Mutating a minibinder against a PD-(D/E)XK nuclease superfamily protein

The target was a PD-(D/E)XK nuclease superfamily protein from Actinokineospora terrae, or possibly one domain of it.

Target sequence: MGSPVEWSLRRDTLKNAFDPLVRPILAAQPFRYYDEASMVRHLERVLANAGIPTTREARLRIFGRIDLRTTGRWPVGIEVKARDNGRYAIEQQLACYARSGLLHGLILVTAVERHLRLGDIGLGLAFLVVHLSGAVRAPTLATRL

Starting binder: MRYAVLLRFRGGATLLFPASSLEDPEAFAEYLLSRDESIVRVTLIEDDDDDRRVLLEVERRNA

In silico complex, binder last:
Amino acid sequence: MGSPVEWSLRRDTLKNAFDPLVRPILAAQPFRYYDEASMVRHLERVLANAGIPTTREARLRIFGRIDLRTTGRWPVGIEVKARDNGRYAIEQQLACYARSGLLHGLILVTAVERHLRLGDIGLGLAFLVVHLSGAVRAPTLATRL
Amino acid sequence: MRYAVLLRFRGGATLLFPASSLEDPEAFAEYLLSRDESIVRVTLIEDDDDDRRVLLEVERRNA
């Protein structure tokens, strides 16, 4: 197997998801955050500055809410993890989002290196993991009152 | 049998994307390196449950 059509679909996934979405994320490193919500807001701003509007806490019908979803014809869902809550939980969450049928791709943006072992979890859509090894938990500005 | 691609970037970030098949993994790795100067290493792996095996690893040699 491995026909030109199959290889082309993977290249189109890289072009459609990687180049426009992942590159701004990589360019914005290091990510500083004090909690997961602040990491999501930072990511939303990075994408907006790159010309990619998103919906925060986007509803996927009964399948839950994903941290960010891109708008337009080819919606990509983006889930953010600042902490490791166990492999089973994240796999269930991603599978749930994929079953909604409302996404053309999923990106996990994570500070947790172990998420690089998720592999092919059978989501049925394009899936990428971005591990930000330089993400730094910073003291909140509130501690400077 | 499942495959994954790991891309190590200048700056330390790692991108993983899974794949169901790989044809000509050496050409694919060279394609990725030629398309993006910020990629410093491409690792192609076969991921069978908890048994992960490296099929090919290519590093950029020029600094």

Nothing was measured in a lab: the structures were computed, and each effect was judged from a prediction model's view of the interface.

1. Leu15Trp + Glu23Trp made the design far less likely to bind, by the model. Leu15, in the binder's second strand, had rested against target Phe18, Leu128 and Val130, while loop residue Glu23 had no stable contact. The variant could not be placed reliably. Tryptophan may have crowded that hydrophobic patch, but neither mutation was tested alone.

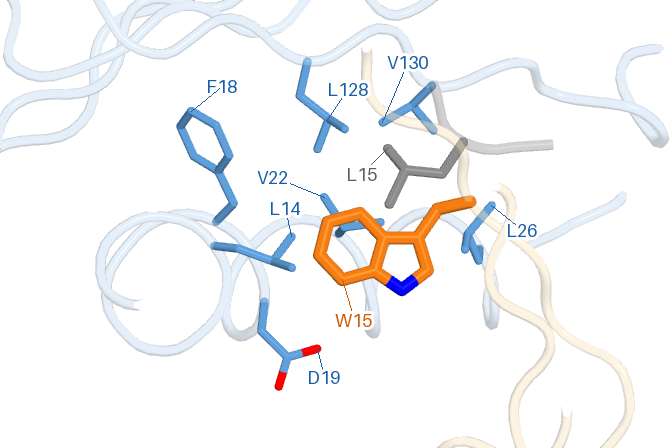
Leu15Trp, with the old side chain gray, the new one orange, and target residues including Phe18, Leu128 and Val130 blue. Each close-up shows one of several predicted models, with close polar atoms joined by dashes; the description keeps to bonds found in a majority of the models.

2. Ala13Tyr + Pro18Val was expected to hurt greatly. In the binder's second strand, Ala13 had grazed target Leu26, Gln29, His131 and Ser133, and Pro18 had lain against target Gly119, Asp120 and Phe127. No dependable complex emerged, and this pair alone could not show which mutation was responsible.

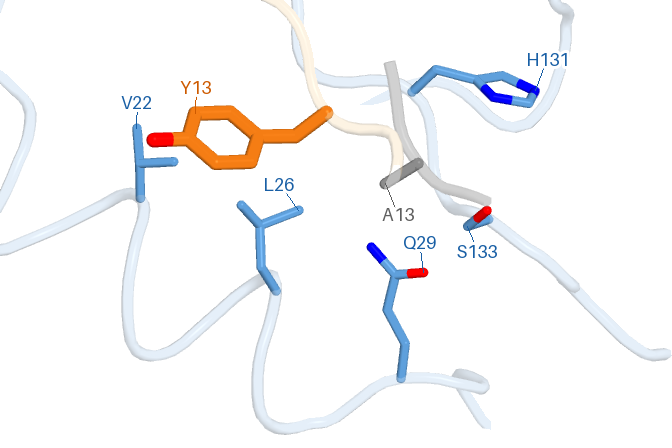
Ala13Tyr beside target Leu26, Gln29, His131 and Ser133.

3. Phe9Tyr + Leu15Val left predicted binding about the same and was not kept. Binder position 9, in the first strand, retained target Leu26 but lost target Phe18. The shorter Val15 reached only target Val130. This hydrophobic patch apparently tolerated somewhat lighter packing.

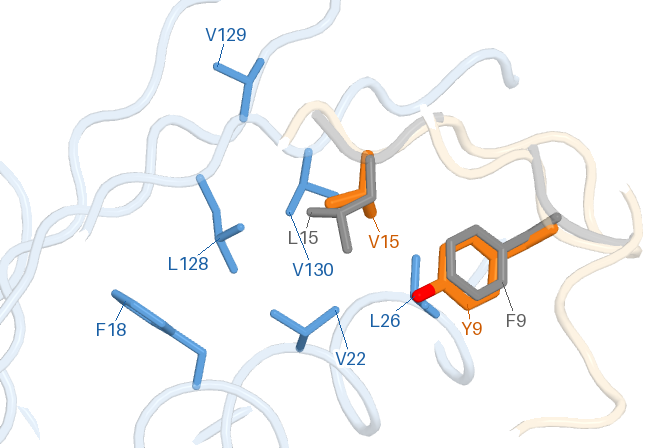
Phe9Tyr and Leu15Val with target Phe18, Leu26, Leu128 and Val130.

4. With Arg2Lys + Leu16Glu, the model found binding much less likely. Binder Arg2, in the first strand, had hydrogen-bonded to the backbone of target Asp120. Binder Leu16 had touched target Leu116 and Val129 and paired backbones with the latter. Burying a charge there could explain why no convincing arrangement remained, although Lys2 may have contributed.

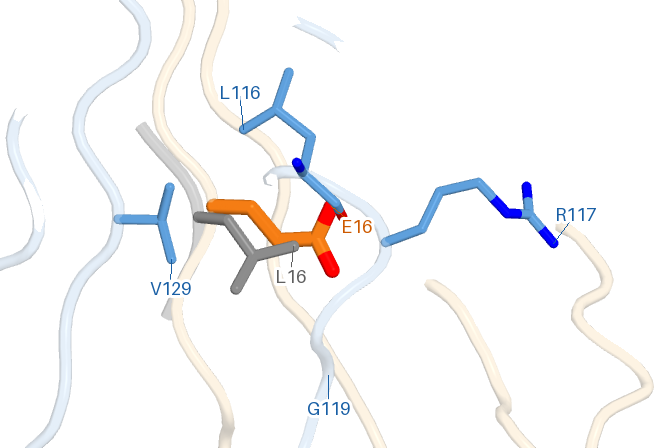
Leu16Glu laid onto the parent's pose, near target Leu116 and Val129.

5. Thr14Tyr was expected to hurt severely. Thr14, in the binder's second strand, had sat against target Leu116 and shared a backbone hydrogen bond with target His131. The variant's placement was uncertain, plausibly because a large ring could not fit where the two strands paired.

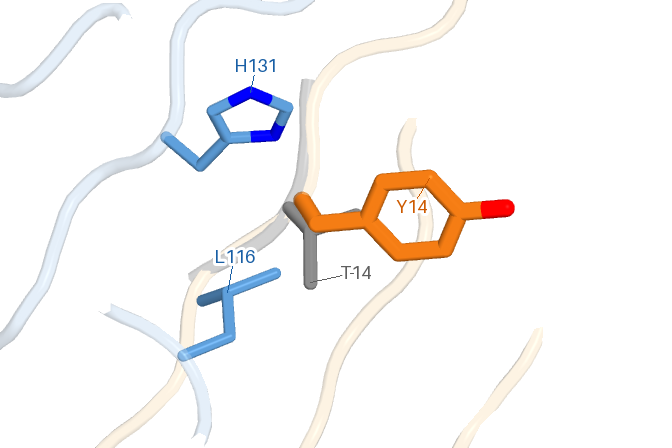
Thr14Tyr overlaid on the parent's pose, with target Leu116 and His131.

6. Asp51Arg made little difference to predicted binding and was set aside. Neither side chain at this position in the binder's fourth strand engaged the target steadily. Elsewhere, binder Arg2 lost its hydrogen bond to the backbone of target Asp120 at no evident cost.

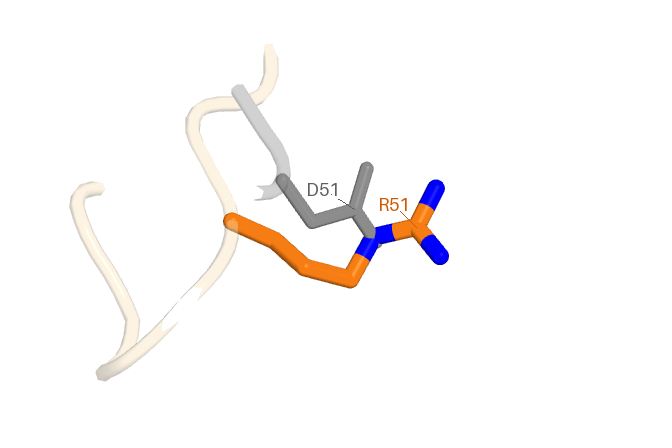
Asp51Arg, with no target residue near enough to draw.

7. Ala13Glu + Asp50Leu left the design far less likely to bind, by the model. Binder Ala13 had only brushed the target around Leu26 and His131, and loop residue Asp50 had just reached target Arg117. Such faint contacts did not explain why the model could no longer settle on a complex.

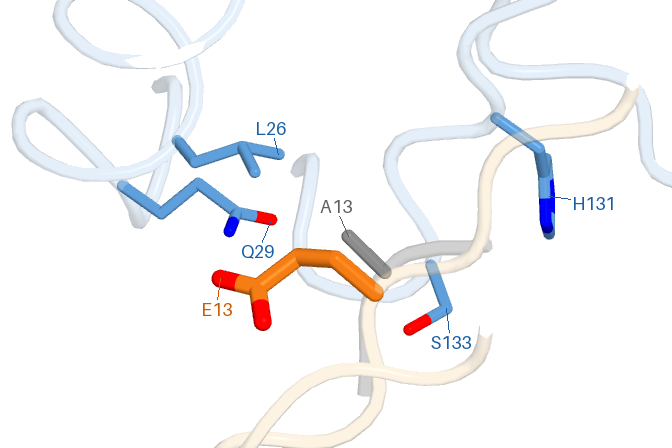
Ala13Glu laid onto the parent's pose, near target Leu26, Gln29, His131 and Ser133.

8. Pro18Val alone was expected to hurt greatly. With the binder's proline gone from target Gly119, Asp120 and Phe127, no reliable placement remained. This mutation was therefore enough to account for variant 2, leaving the effect of Ala13Tyr unknown. Valine's branched shape may have fitted this surface poorly.

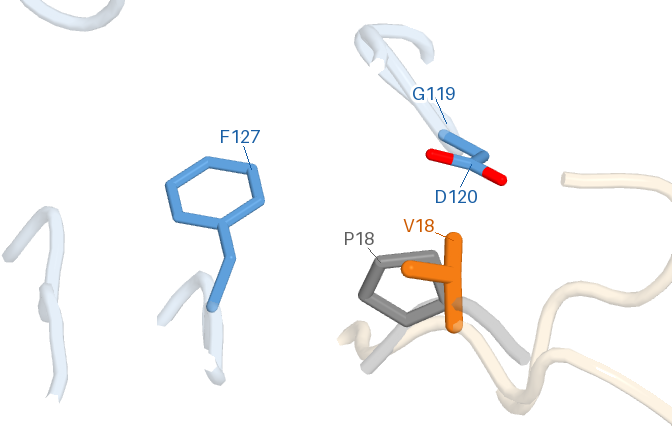
Pro18Val overlaid on the parent's pose, with target Gly119, Asp120 and Phe127.

9. Ser20Asn + Leu32Ile was expected neither to help nor to hurt, and was dropped. Ser20, in a binder loop, had hydrogen-bonded to target Glu6, and Leu32, in the binder's helix, had skimmed target Leu14. Neither replacement held a contact, suggesting that both interactions were dispensable.

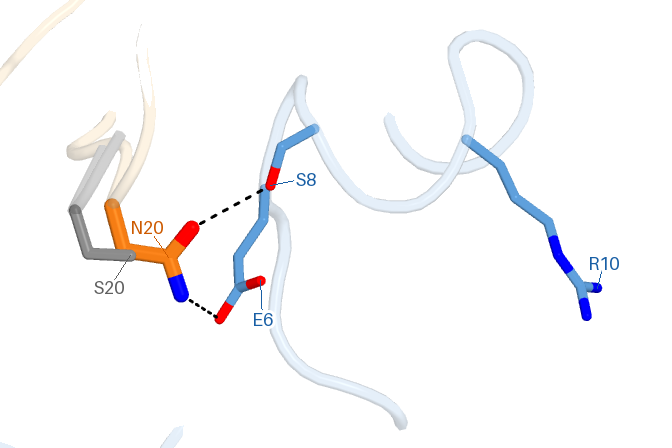
Ser20Asn near target Glu6, Ser8 and Arg10.

10. Pro18Leu + Glu23Leu made binding much less likely in the model. The binder had no well-defined position on the target. Since its Glu23 had lacked a steady partner, the likelier cause was a second branched side chain fitting badly against target Gly119, Asp120 and Phe127, though this was not isolated.

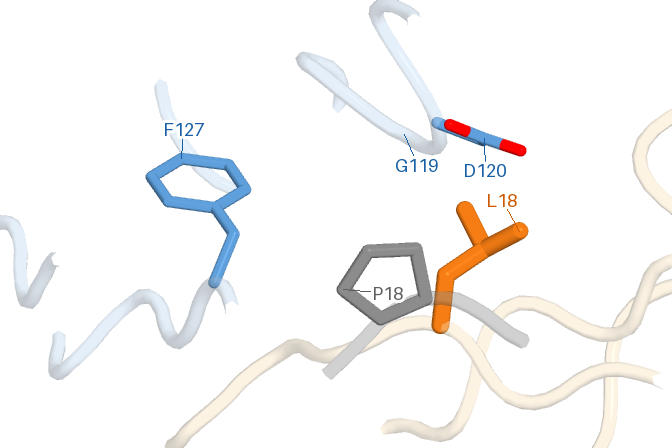
Pro18Leu laid onto the parent's pose, beside target Gly119, Asp120 and Phe127.

11. Ser20Glu + Ser21Trp was expected to hurt, so the starting binder remained the parent sequence. In this binder loop, Ser20 had hydrogen-bonded to target Glu6, and the Ser21 backbone to target Arg10. Glutamate might have repelled Glu6, or tryptophan crowded the loop, but there was no trustworthy structure to decide between them.

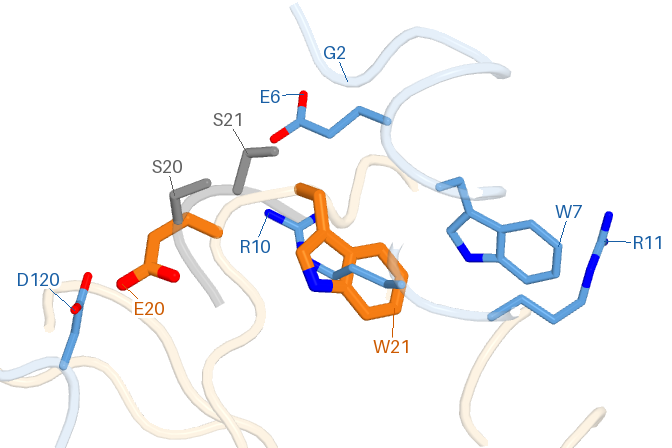
Ser20Glu and Ser21Trp overlaid on the parent's pose, near target Glu6, Trp7 and Arg10.

12. Pro18Phe made the design far more likely to bind, by the model, and the variant became the parent sequence. Phenylalanine met the same target residues as proline: Gly119, Asp120 and Phe127. Binder Leu15 gained contact with target Val22, while binder Arg52 gained a hydrogen bond to the backbone of target Leu118 and no longer held its charge close to target Arg117. A flat aromatic ring may have covered the glycine-containing loop and Phe127 better than proline, valine or leucine could. Shape seemed to matter more than hydrophobicity alone.

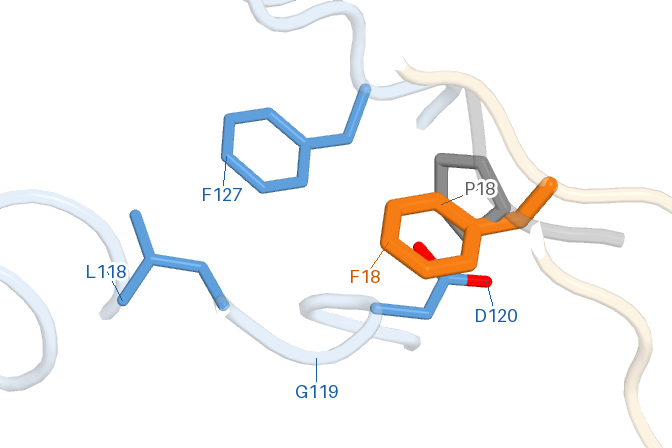
Pro18Phe with target Leu118, Gly119, Asp120 and Phe127.

13. Leu15Val left the new parent sequence about as likely to bind, by the model, and was not adopted. Binder Leu15 had touched target Val22 and Val130, whereas valine touched Leu128 and Val130. As in variant 3, a smaller aliphatic side chain appeared sufficient.

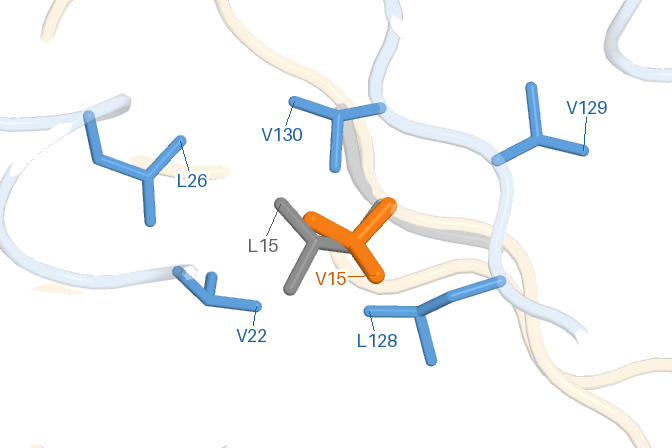
Leu15Val among target Val22, Leu128 and Val130.

14. Glu23Gly + Asp36Lys had no clear effect on predicted binding and was not retained. Binder position 23 still lacked a stable contact. In another binder loop, Lys36 replaced a salt bridge to target Arg23 with neighbouring positive charges. That bridge probably contributed little, as is common when water screens a charge pair.

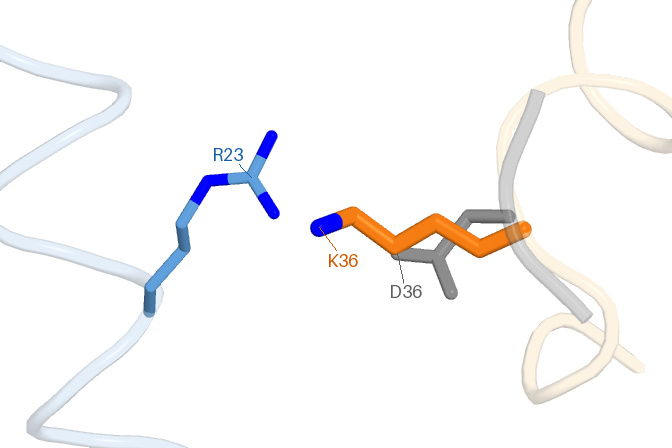
Asp36Lys beside target Arg23.

15. Phe28Tyr + Arg52Gln was expected to be roughly neutral, and the parent sequence stood. Neither aromatic residue at binder helix position 28 held a target contact in this background. Arg52, in the binder's fourth strand, had hydrogen-bonded to the backbones of target Leu116, Arg117 and Leu118, whereas glutamine only grazed Arg117. The binder also shifted on the target, which may have offset the loss.

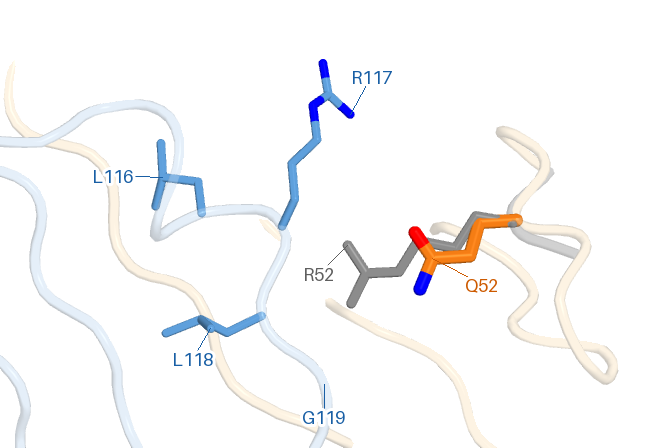
Arg52Gln near target Leu116, Arg117, Leu118 and Gly119.

16. Gly11Asn + Thr14Ser was expected to help, and both mutations were carried forward. Binder loop residue Gly11 had scarcely reached target Gln29 and Ser133; asparagine hydrogen-bonded to the backbone of target Leu26 and leaned on Gln29. Binder Gly12 and Ala13 also engaged Gln29, while binder Leu15 lost target Val130. Ser14 preserved threonine's contacts with target Leu116 and His131. The new contacts clustered around Asn11, but neither mutation could be credited separately.

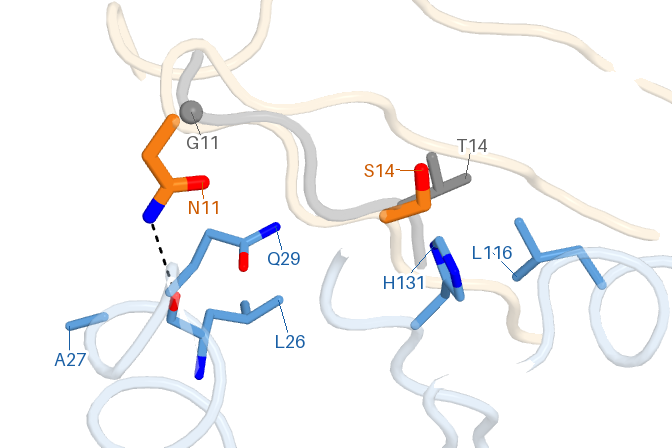
Gly11Asn and Thr14Ser with target Leu26, Gln29, Leu116 and His131.

The best design was variant 16, which carried Gly11Asn + Thr14Ser + Pro18Phe. By the model, it was far more likely to bind than the starting binder, and its interface was predicted with confidence.

Final binder: MRYAVLLRFRNGASLLFFASSLEDPEAFAEYLLSRDESIVRVTLIEDDDDDRRVLLEVERRNA

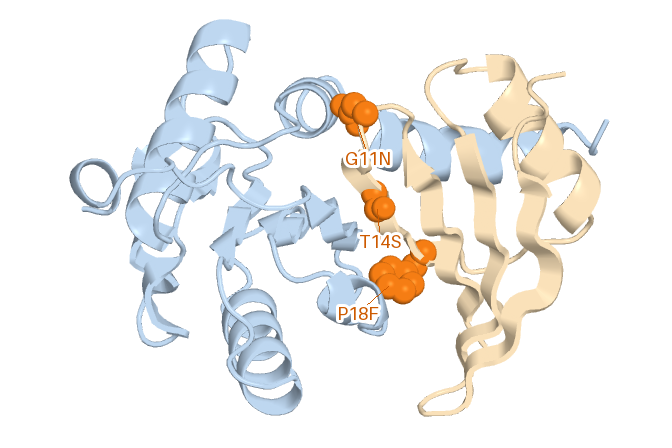
The final complex, with the target pale blue, the binder pale orange, and side chains that differ from the start as orange spheres.

The predictions favored a binder strand paired with the target's strand, through backbone hydrogen bonds from binder positions 14 and 16 to target His131 and Val129. Along it they favored a small residue at 14, leucine or valine at 15, and leucine retained at 16 against target Leu116 and Val129. The clearest preference was for phenylalanine at 18, facing target Gly119, Asp120 and Phe127. Asparagine at 11, reaching target Leu26 and Gln29, was favored together with serine at 14.

The binder residues most clearly disfavored were tyrosine at 14 and valine at 18. Tryptophan at 15, glutamate at 13 or 16, leucine at 18, and glutamate at 20 with tryptophan at 21 were also suspect, though seen only in paired mutations. The side-chain hydrogen bonds and salt bridge from binder positions 20, 36 and 52 could be given up in separate variants with little predicted cost.